Shaping a minibinder for a DUF952 protein

The starting design is an 86-residue minibinder that lays its first helix against a DUF952 domain-containing protein from the Terrabacteria group.

Target sequence: MKILHICAKDDWQQATARGEYLADSLENEGFIHCSRSEQVEKVANSFYVGLPGLVLLHIDADRLTAEVKWEAADGDEFPHIYGPINLDAVVEIEEFEPGEDGLFKYPS

Starting design: LPRLSREELERKAEQRVRDMAMTVVLMGDYDNEEEYFYNIARLLRENSDDPEERREILRLGSKRVPQEFKEFAEELMREYPEFLDQ

Predicted complex (target, then binder):
């Protein structure tokens, strides 16, 4: 099953050099925020408005060494990764830029 | 937790408040406003053991967050500062 993670391109580059992906939310909250493809546009436009230099990490959840929990949020369920993302679980890196109005489009 | 340098504080504030806002706004129970304040304060304690630094992180980092979160953050700082002092 594929899930998506929004991050700065620079953070992904640091992860490739380090050998695993770590997010600040792991230290602070215990998990990494992820989304289904249908959830990404709303998340991006709620929390990332106008922010350039992002990528979407496409993650094969079956390849993750860390536990994935689907947790209730906003009348829906969101995937959370409770540990580092092993790099071989990331199957695609997609550039993710806002439009001129600062809003993202991600048709599902 | 050691006090962040000014540059580190500014860089981290936006990232960390975004993560807080996602957790609070998406996962929060809207029936209990005090639960929002408790969760924001708890997450800030993970970032700083200095109450003034916690306030600064929240203030600096709330630029790219939903209006709902901005209102909770403003109310927390103004009306219920005791949550930030723990």
């Amino acid at each position: 099953m594929k899930i998506l993670h929004i991050c700065a391109k620079d953070d992904w580059q640091q992860a490739t050099a380090r050998g695993e992906y770590l997010a600040d939310s792991l230290e602070n909250e215990g998990f990494i925020h992820c989304s289904r493809s249908e959830q990404v546009e709303k998340v991006a436009n709620s929390f990332y408005v106008g922010l350039p230099g992002l990528v979407l990490l496409h993650i094969d959840a079956d390849r993750l060494t860390a536990e994935v929990k689907w947790e209730a949020a906003d009348g829906d369920e969101f995937p959370h990764i409770y540990g580092p993302i092993n790099l071989d679980a990331v199957v695609e890196i997609e550039e993710f830029e806002p439009g001129e109005d600062g809003l993202f489009k991600y048709p599902s | 937790l050691p006090r962040l340098s000014r540059e580190e504080l500014e860089r981290k504030a936006e990232q960390r408040v975004r993560d807080m806002a996602m957790t609070v706004v998406l996962m929060g129970d809207y029936d209990n406003e005090e639960e929002y304040f408790y969760n924001i304060a708890r997450l800030l304690r993970e970032n700083s053991d200095d109450p003034e630094e916690r306030r600064e992180i929240l203030r600096l980092g709330s630029k790219r967050v939903p209006q709902e979160f901005k209102e909770f953050a403003e109310e927390l700082m103004r009306e219920y500062p005791e949550f930030l002092d723990q």

Along that helix, binder R18, A21, M22, V25 and L26 gather around target F47, while binder M20 and T23 hydrogen-bond to target E29. A later binder loop adds contacts through R64 and P66. All structures and binding effects here are computed rather than measured, and may be mistaken. Each trial mutates the best binder so far, called the parent sequence.

Does the T23S variant lose affinity for the target? Yes, it is predicted to. Serine keeps threonine's hydrogen bond to target E29, though binder M27 loses contact with target E71. Threonine's methyl group may help hold this part of the first helix in place. The parent sequence stays.

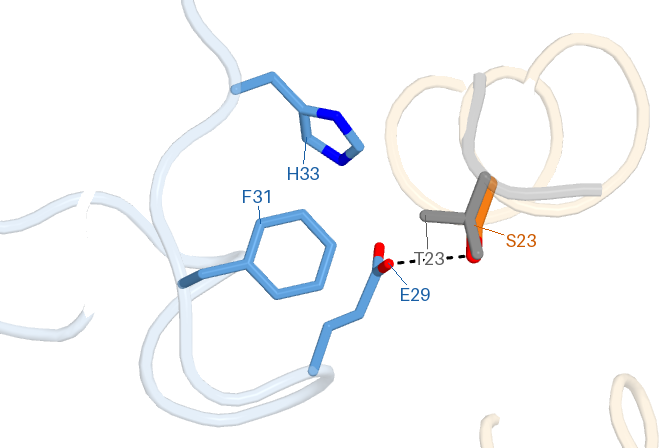
T23S is shown with target E29, F31 and H33, with the old side chain gray, the new one orange and target residues blue. Dashes in these pictures mark polar contacts in a single prediction; the description keeps to bonds found in a majority of the models.

How do R16W, M20F and F72L together change affinity? They are predicted to lower it sharply, leaving no reliable binding pose. In the parent sequence, R16 grazes target D24 and N28, the M20 backbone hydrogen-bonds to target E29, and F72 in the fourth helix has no lasting target contact. The trial cannot separate the three effects, and the set is dropped.

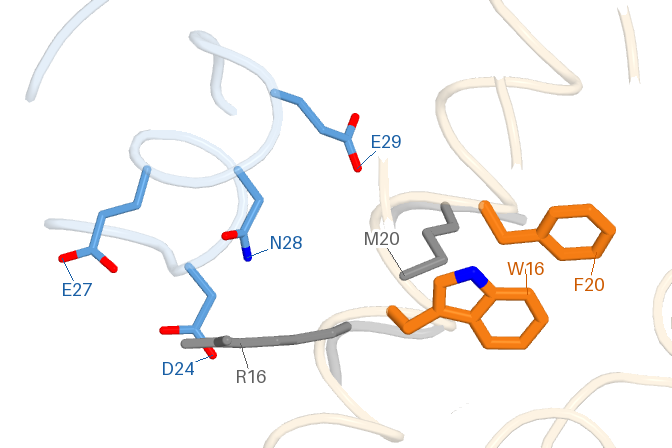
R16W and M20F are overlaid on the parent's pose beside target D24, E27, N28 and E29.

Is the variant with R16K, R18E and M22D a gain, a loss or neutral for binding? A large predicted loss, and it is discarded. Binder R16 only brushes the target, but R18 lies against target F47 and Y48, and M22 against target H33 and F47. The variant cannot be placed with confidence, plausibly because two carboxylates suit this aromatic patch poorly.

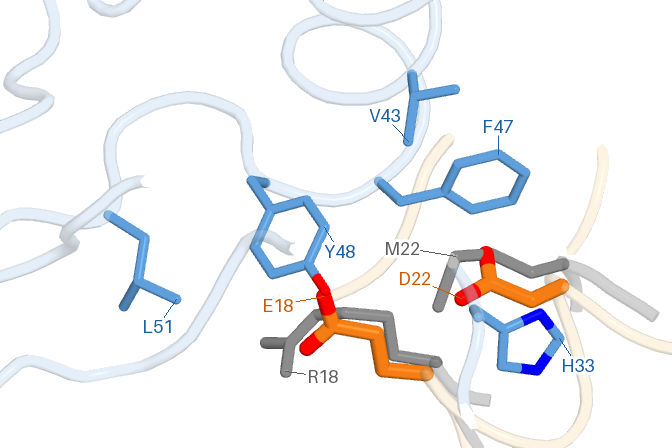
M22D and R18E are overlaid on the parent's pose with target H33, V43, F47, Y48 and L51.

Is R18F an upgrade or a downgrade for binding? A steep predicted downgrade, so arginine stays. Besides resting on the target's rings, binder R18 hydrogen-bonds to the backbone of target F47. Phenylalanine offers a packing surface but no side-chain donor, which may be why no dependable pose emerges.

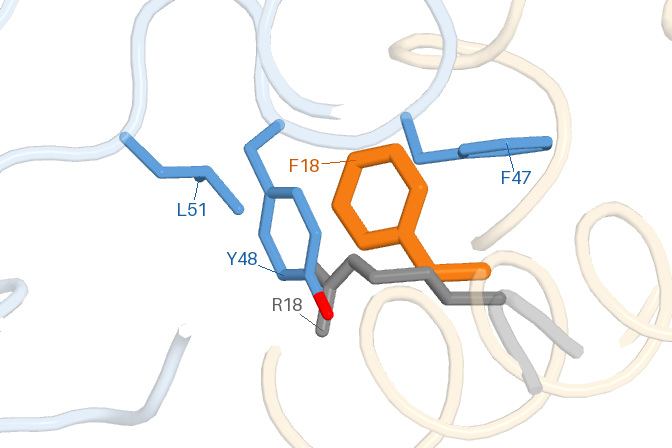
R18F is shown with target F47, Y48 and L51.

Is R18N favourable or unfavourable for binding? Strongly unfavourable in the prediction, again without a settled pose. Asparagine can donate a hydrogen bond, but is probably too short to replace arginine along target F47 and Y48. Taken with R18F, this suggests that the position needs both reach and polarity. R18 is retained.

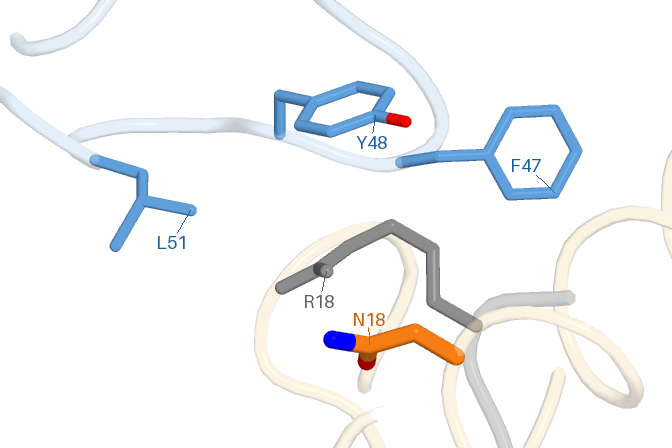
R18N is overlaid on the parent's pose near target F47, Y48 and L51.

Would M22V strengthen the binder's grip? No, the modelled grip is far weaker, and the binder's placement becomes uncertain. Binder M22 extends a long, flexible side chain to target H33 and F47. Valine is also hydrophobic, but it is shorter, branched and less suited to a helix, so it probably cannot fill the same space. Methionine stays.

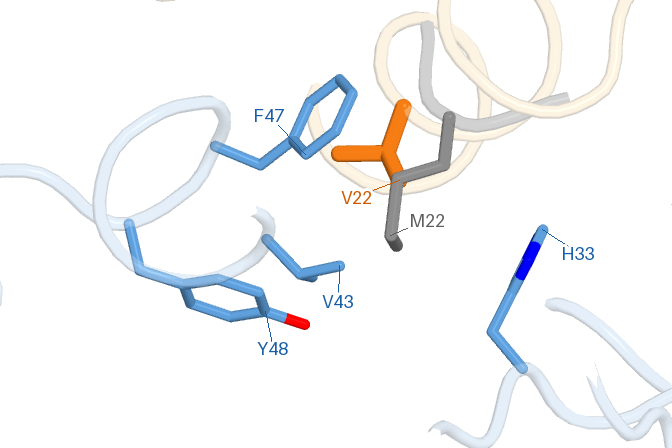
M22V is overlaid on the parent's pose with target H33, V43, F47 and Y48.

Does the variant with K12Y, M22K and N47H lose affinity? Yes, it is predicted to lose a great deal, and is set aside with no credible pose. Binder K12 has no steady partner beforehand, and N47 in the second helix only skims target N28. A charge replacing M22 against target H33 and F47 is therefore the likeliest cause, though it is not tested alone.

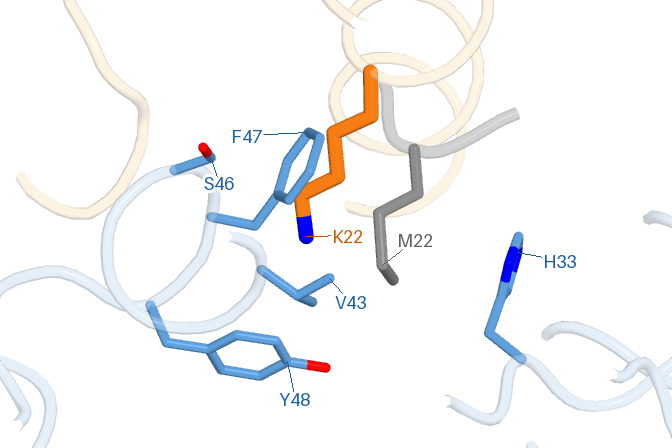
M22K is overlaid on the parent's pose among target H33, V43, S46, F47 and Y48.

How does R16W alone change affinity? It is predicted to raise it greatly, and the variant becomes the parent sequence. Where arginine hardly meets target D24 and N28, tryptophan both rests against D24 and hydrogen-bonds to it. Its broad, rigid ring with an NH donor seems to suit this polar surface.

Elsewhere, the binder D19 backbone gains a hydrogen bond to target H33, binder N39 gains one to the target N28 backbone, and binder Y36 meets target E29, while binder M27 leaves target E71. The earlier loss with R16W, M20F and F72L thus appears to involve one or both of the companion mutations.

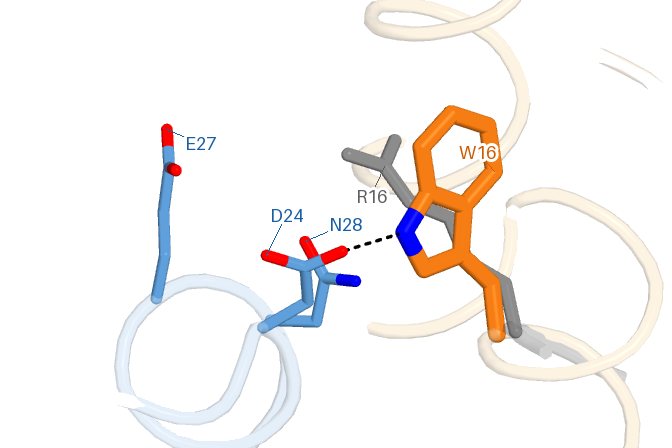
R16W is shown with target D24, E27 and N28.

Do Q15K, M27D and N39R amount to a gain, a loss or no change in binding? A large computed loss, so none is kept. Binder K15 forms a salt bridge with target D11, which glutamine only grazed. However, D27 gives up methionine's packing against target A73 and H80, and R39 loses asparagine's hold on target N28. A salt bridge from binder K12 to target D24 also goes, as do the hydrogen bonds of binder W16 and M20. The new charge pair apparently cannot repay these losses.

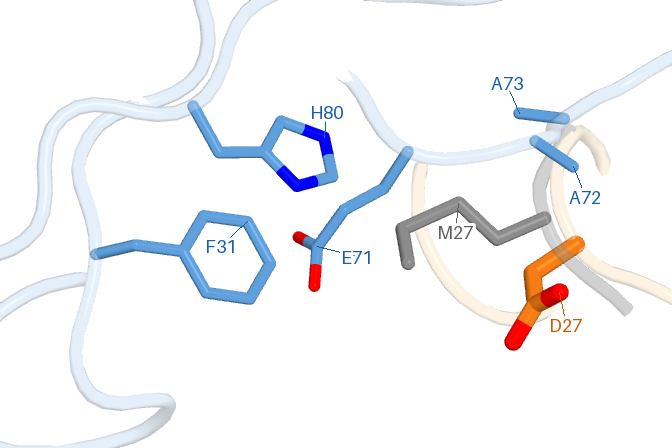
M27D is shown with target F31, E71, A72, A73 and H80.

For binding, is T23N an upgrade or a downgrade? A severe predicted downgrade, with no trustworthy pose. In the current parent sequence, T23 hydrogen-bonds to target E29 and H33. Asparagine's longer amide may not match that geometry. Since serine also falls short, threonine's shape seems to matter along with its hydroxyl, and it stays.

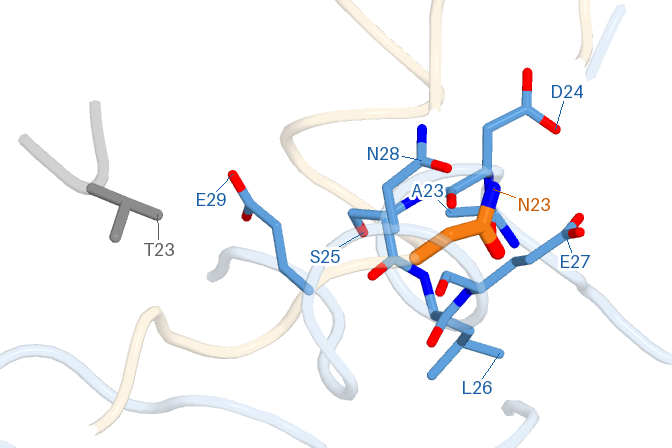
T23N is overlaid on the parent's pose beside target A23 through E29.

Is V25W favourable or unfavourable for binding? Highly unfavourable as modelled, and it is not adopted. Binder V25 makes a compact hydrophobic contact with target F47. Tryptophan may crowd a ring that other binder side chains already surround, although without a reliable pose this remains an inference.

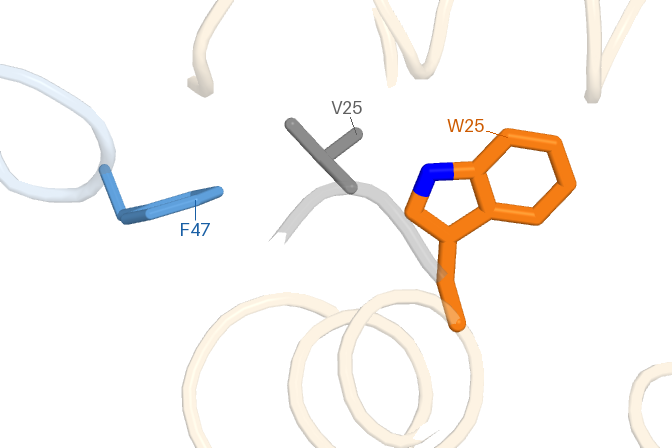
V25W is overlaid on the parent's pose next to target F47.

Would L26R, N39H and R64K tighten the grip? No, they are expected to weaken it greatly, and no clear binding arrangement survives. In the parent sequence, L26 touches target F47 and F78, N39 bonds to the target N28 backbone, and R64 engages target V49 and L51. Putting a charge between two phenylalanines looks costly, but any of the three mutations could contribute. All are dropped.

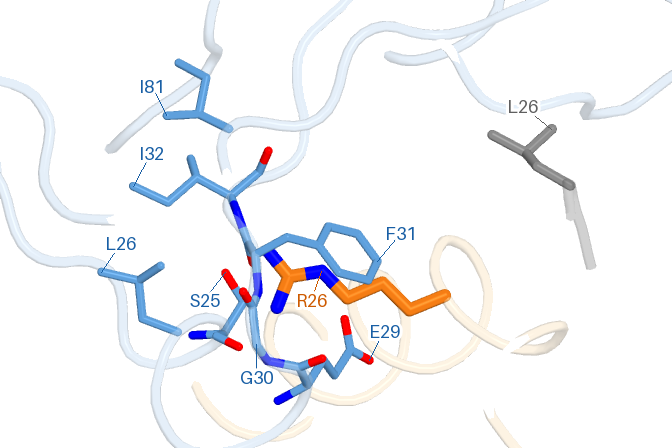
L26R is overlaid on the parent's pose with target S25, L26, E29, G30, F31, I32 and I81.

Does D19T cost the binder affinity? Yes, the predicted cost is large, and the pose is left unresolved. Binder D19 sits against target S25 and H33, and its backbone hydrogen-bonds to H33. Threonine branches close to the backbone and may disturb that close fit. Aspartate is retained.

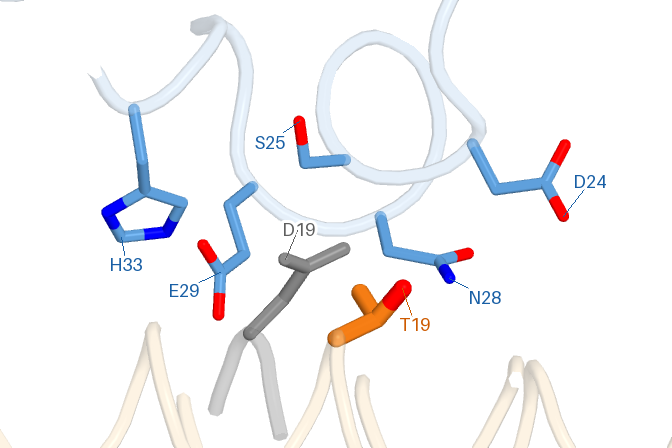
D19T is overlaid on the parent's pose with target D24, S25, N28, E29 and H33.

How do D19N, V25I and L43I change affinity? They lower the predicted affinity drastically, and the parent sequence stands. The first removes a charge beside target S25 and H33, the second adds bulk against target F47, and the third reshapes a residue that scarcely reaches target N28. Each is chemically modest, and with no firm pose the contacts do not explain so large a loss.

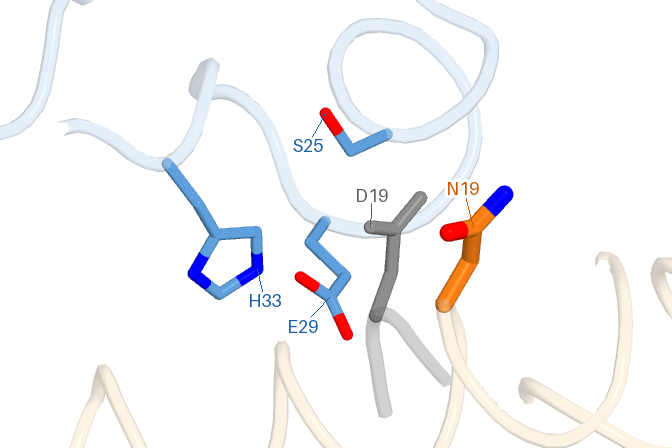
D19N is overlaid on the parent's pose near target S25, E29 and H33.

Is R64V a gain, a loss or neutral for binding? A large predicted loss. From the binder's loop, arginine hydrogen-bonds to the backbone of target V49 and lies against target L51. Valine does neither and only brushes target F47. Binder Q15 gains a hydrogen bond to target Y48, but that apparently cannot replace the loop's anchor, so R64 stays.

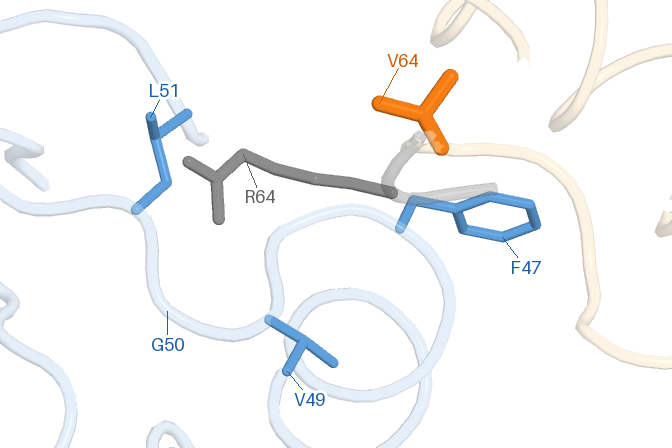
R64V is shown with target F47, V49, G50 and L51.

Is the combination of E7R, W16Y and M20F an upgrade or a downgrade? A major downgrade in predicted binding, and it is discarded. Binder position 7 has no steady contact either way. Y16 loses tryptophan's hold on target D24, F20 loses the backbone bond to target E29, and binder Y36 and N39 also disengage. M20F now appears in two poor variants, which makes it suspect, but W16Y could matter as much here.

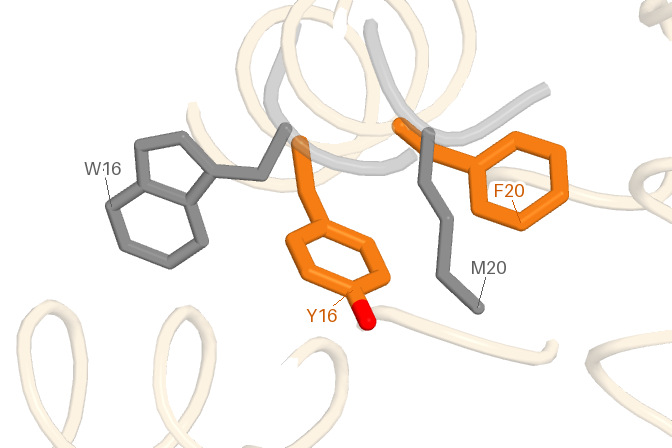
W16Y and M20F are shown with the parent binder overlaid on the variant's pose.

Are M27L, D31E and E33A together favourable or unfavourable for binding? Favourable in the prediction, and all three are carried forward. Binder L27 keeps methionine's contacts with target A73 and H80 and adds target F78, while binder positions 31 and 33 have no steady target contact before or after. Leucine's branched, hydrophobic end may fit this patch better, though no variant isolates its effect.

Other contacts shift too. Binder W16 now also rests on target N28, and binder M20 loses its backbone bond to target E29. Binder D19 leaves target S25 and H33 and sits near the like charge of E29.

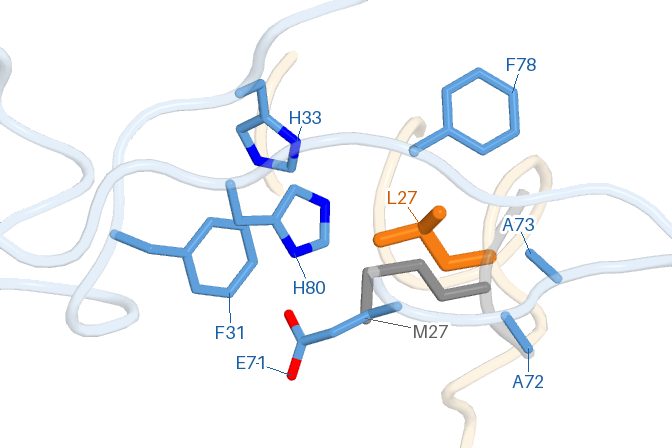
M27L is shown with target F31, H33, E71, A72, A73, F78 and H80.

The best design overall carries R16W, M27L, D31E and E33A. It is predicted to bind far better than the starting design, and its interface is modelled with confidence.

Final design: LPRLSREELERKAEQWVRDMAMTVVLLGDYENAEEYFYNIARLLRENSDDPEERREILRLGSKRVPQEFKEFAEELMREYPEFLDQ

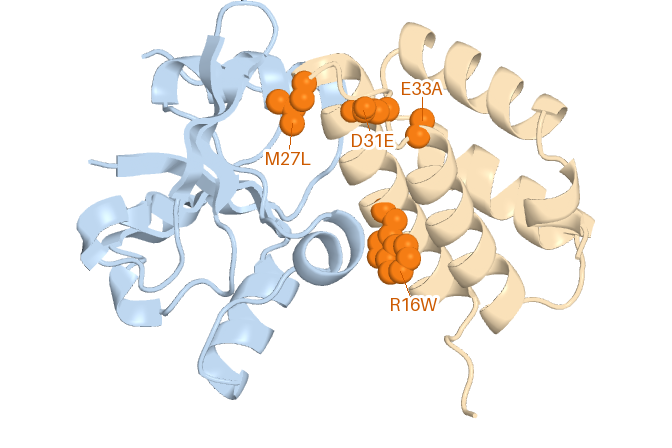
The final complex is shown with the target pale blue, the binder pale orange and the side chains that differ from the start as orange spheres.

The predictions favour a binder helix that surrounds target F47 with well-sized hydrophobic side chains: alanine at 21, methionine at 22 and leucine at 26, supported by P66 in the loop. Leucine at 27 extends this surface to target A73, F78 and H80. Around it, they favour tryptophan at 16 against target D24 and N28, and threonine at 23 for target E29, with binder K12 adding a salt bridge to D24. Arginines at 18 and 64 supply the length to pack against the target while hydrogen-bonding to its backbone.

The same predictions argue against shortening the side chains at binder positions 18, 22 and 64, putting a bulky ring at 25, or exchanging T23 for serine or asparagine. They also prefer aspartate to threonine at 19, despite the acidic target residue nearby. Charges at 22, 26 or 27 and phenylalanine at 20 look best avoided as well, although that evidence comes only from combined mutations.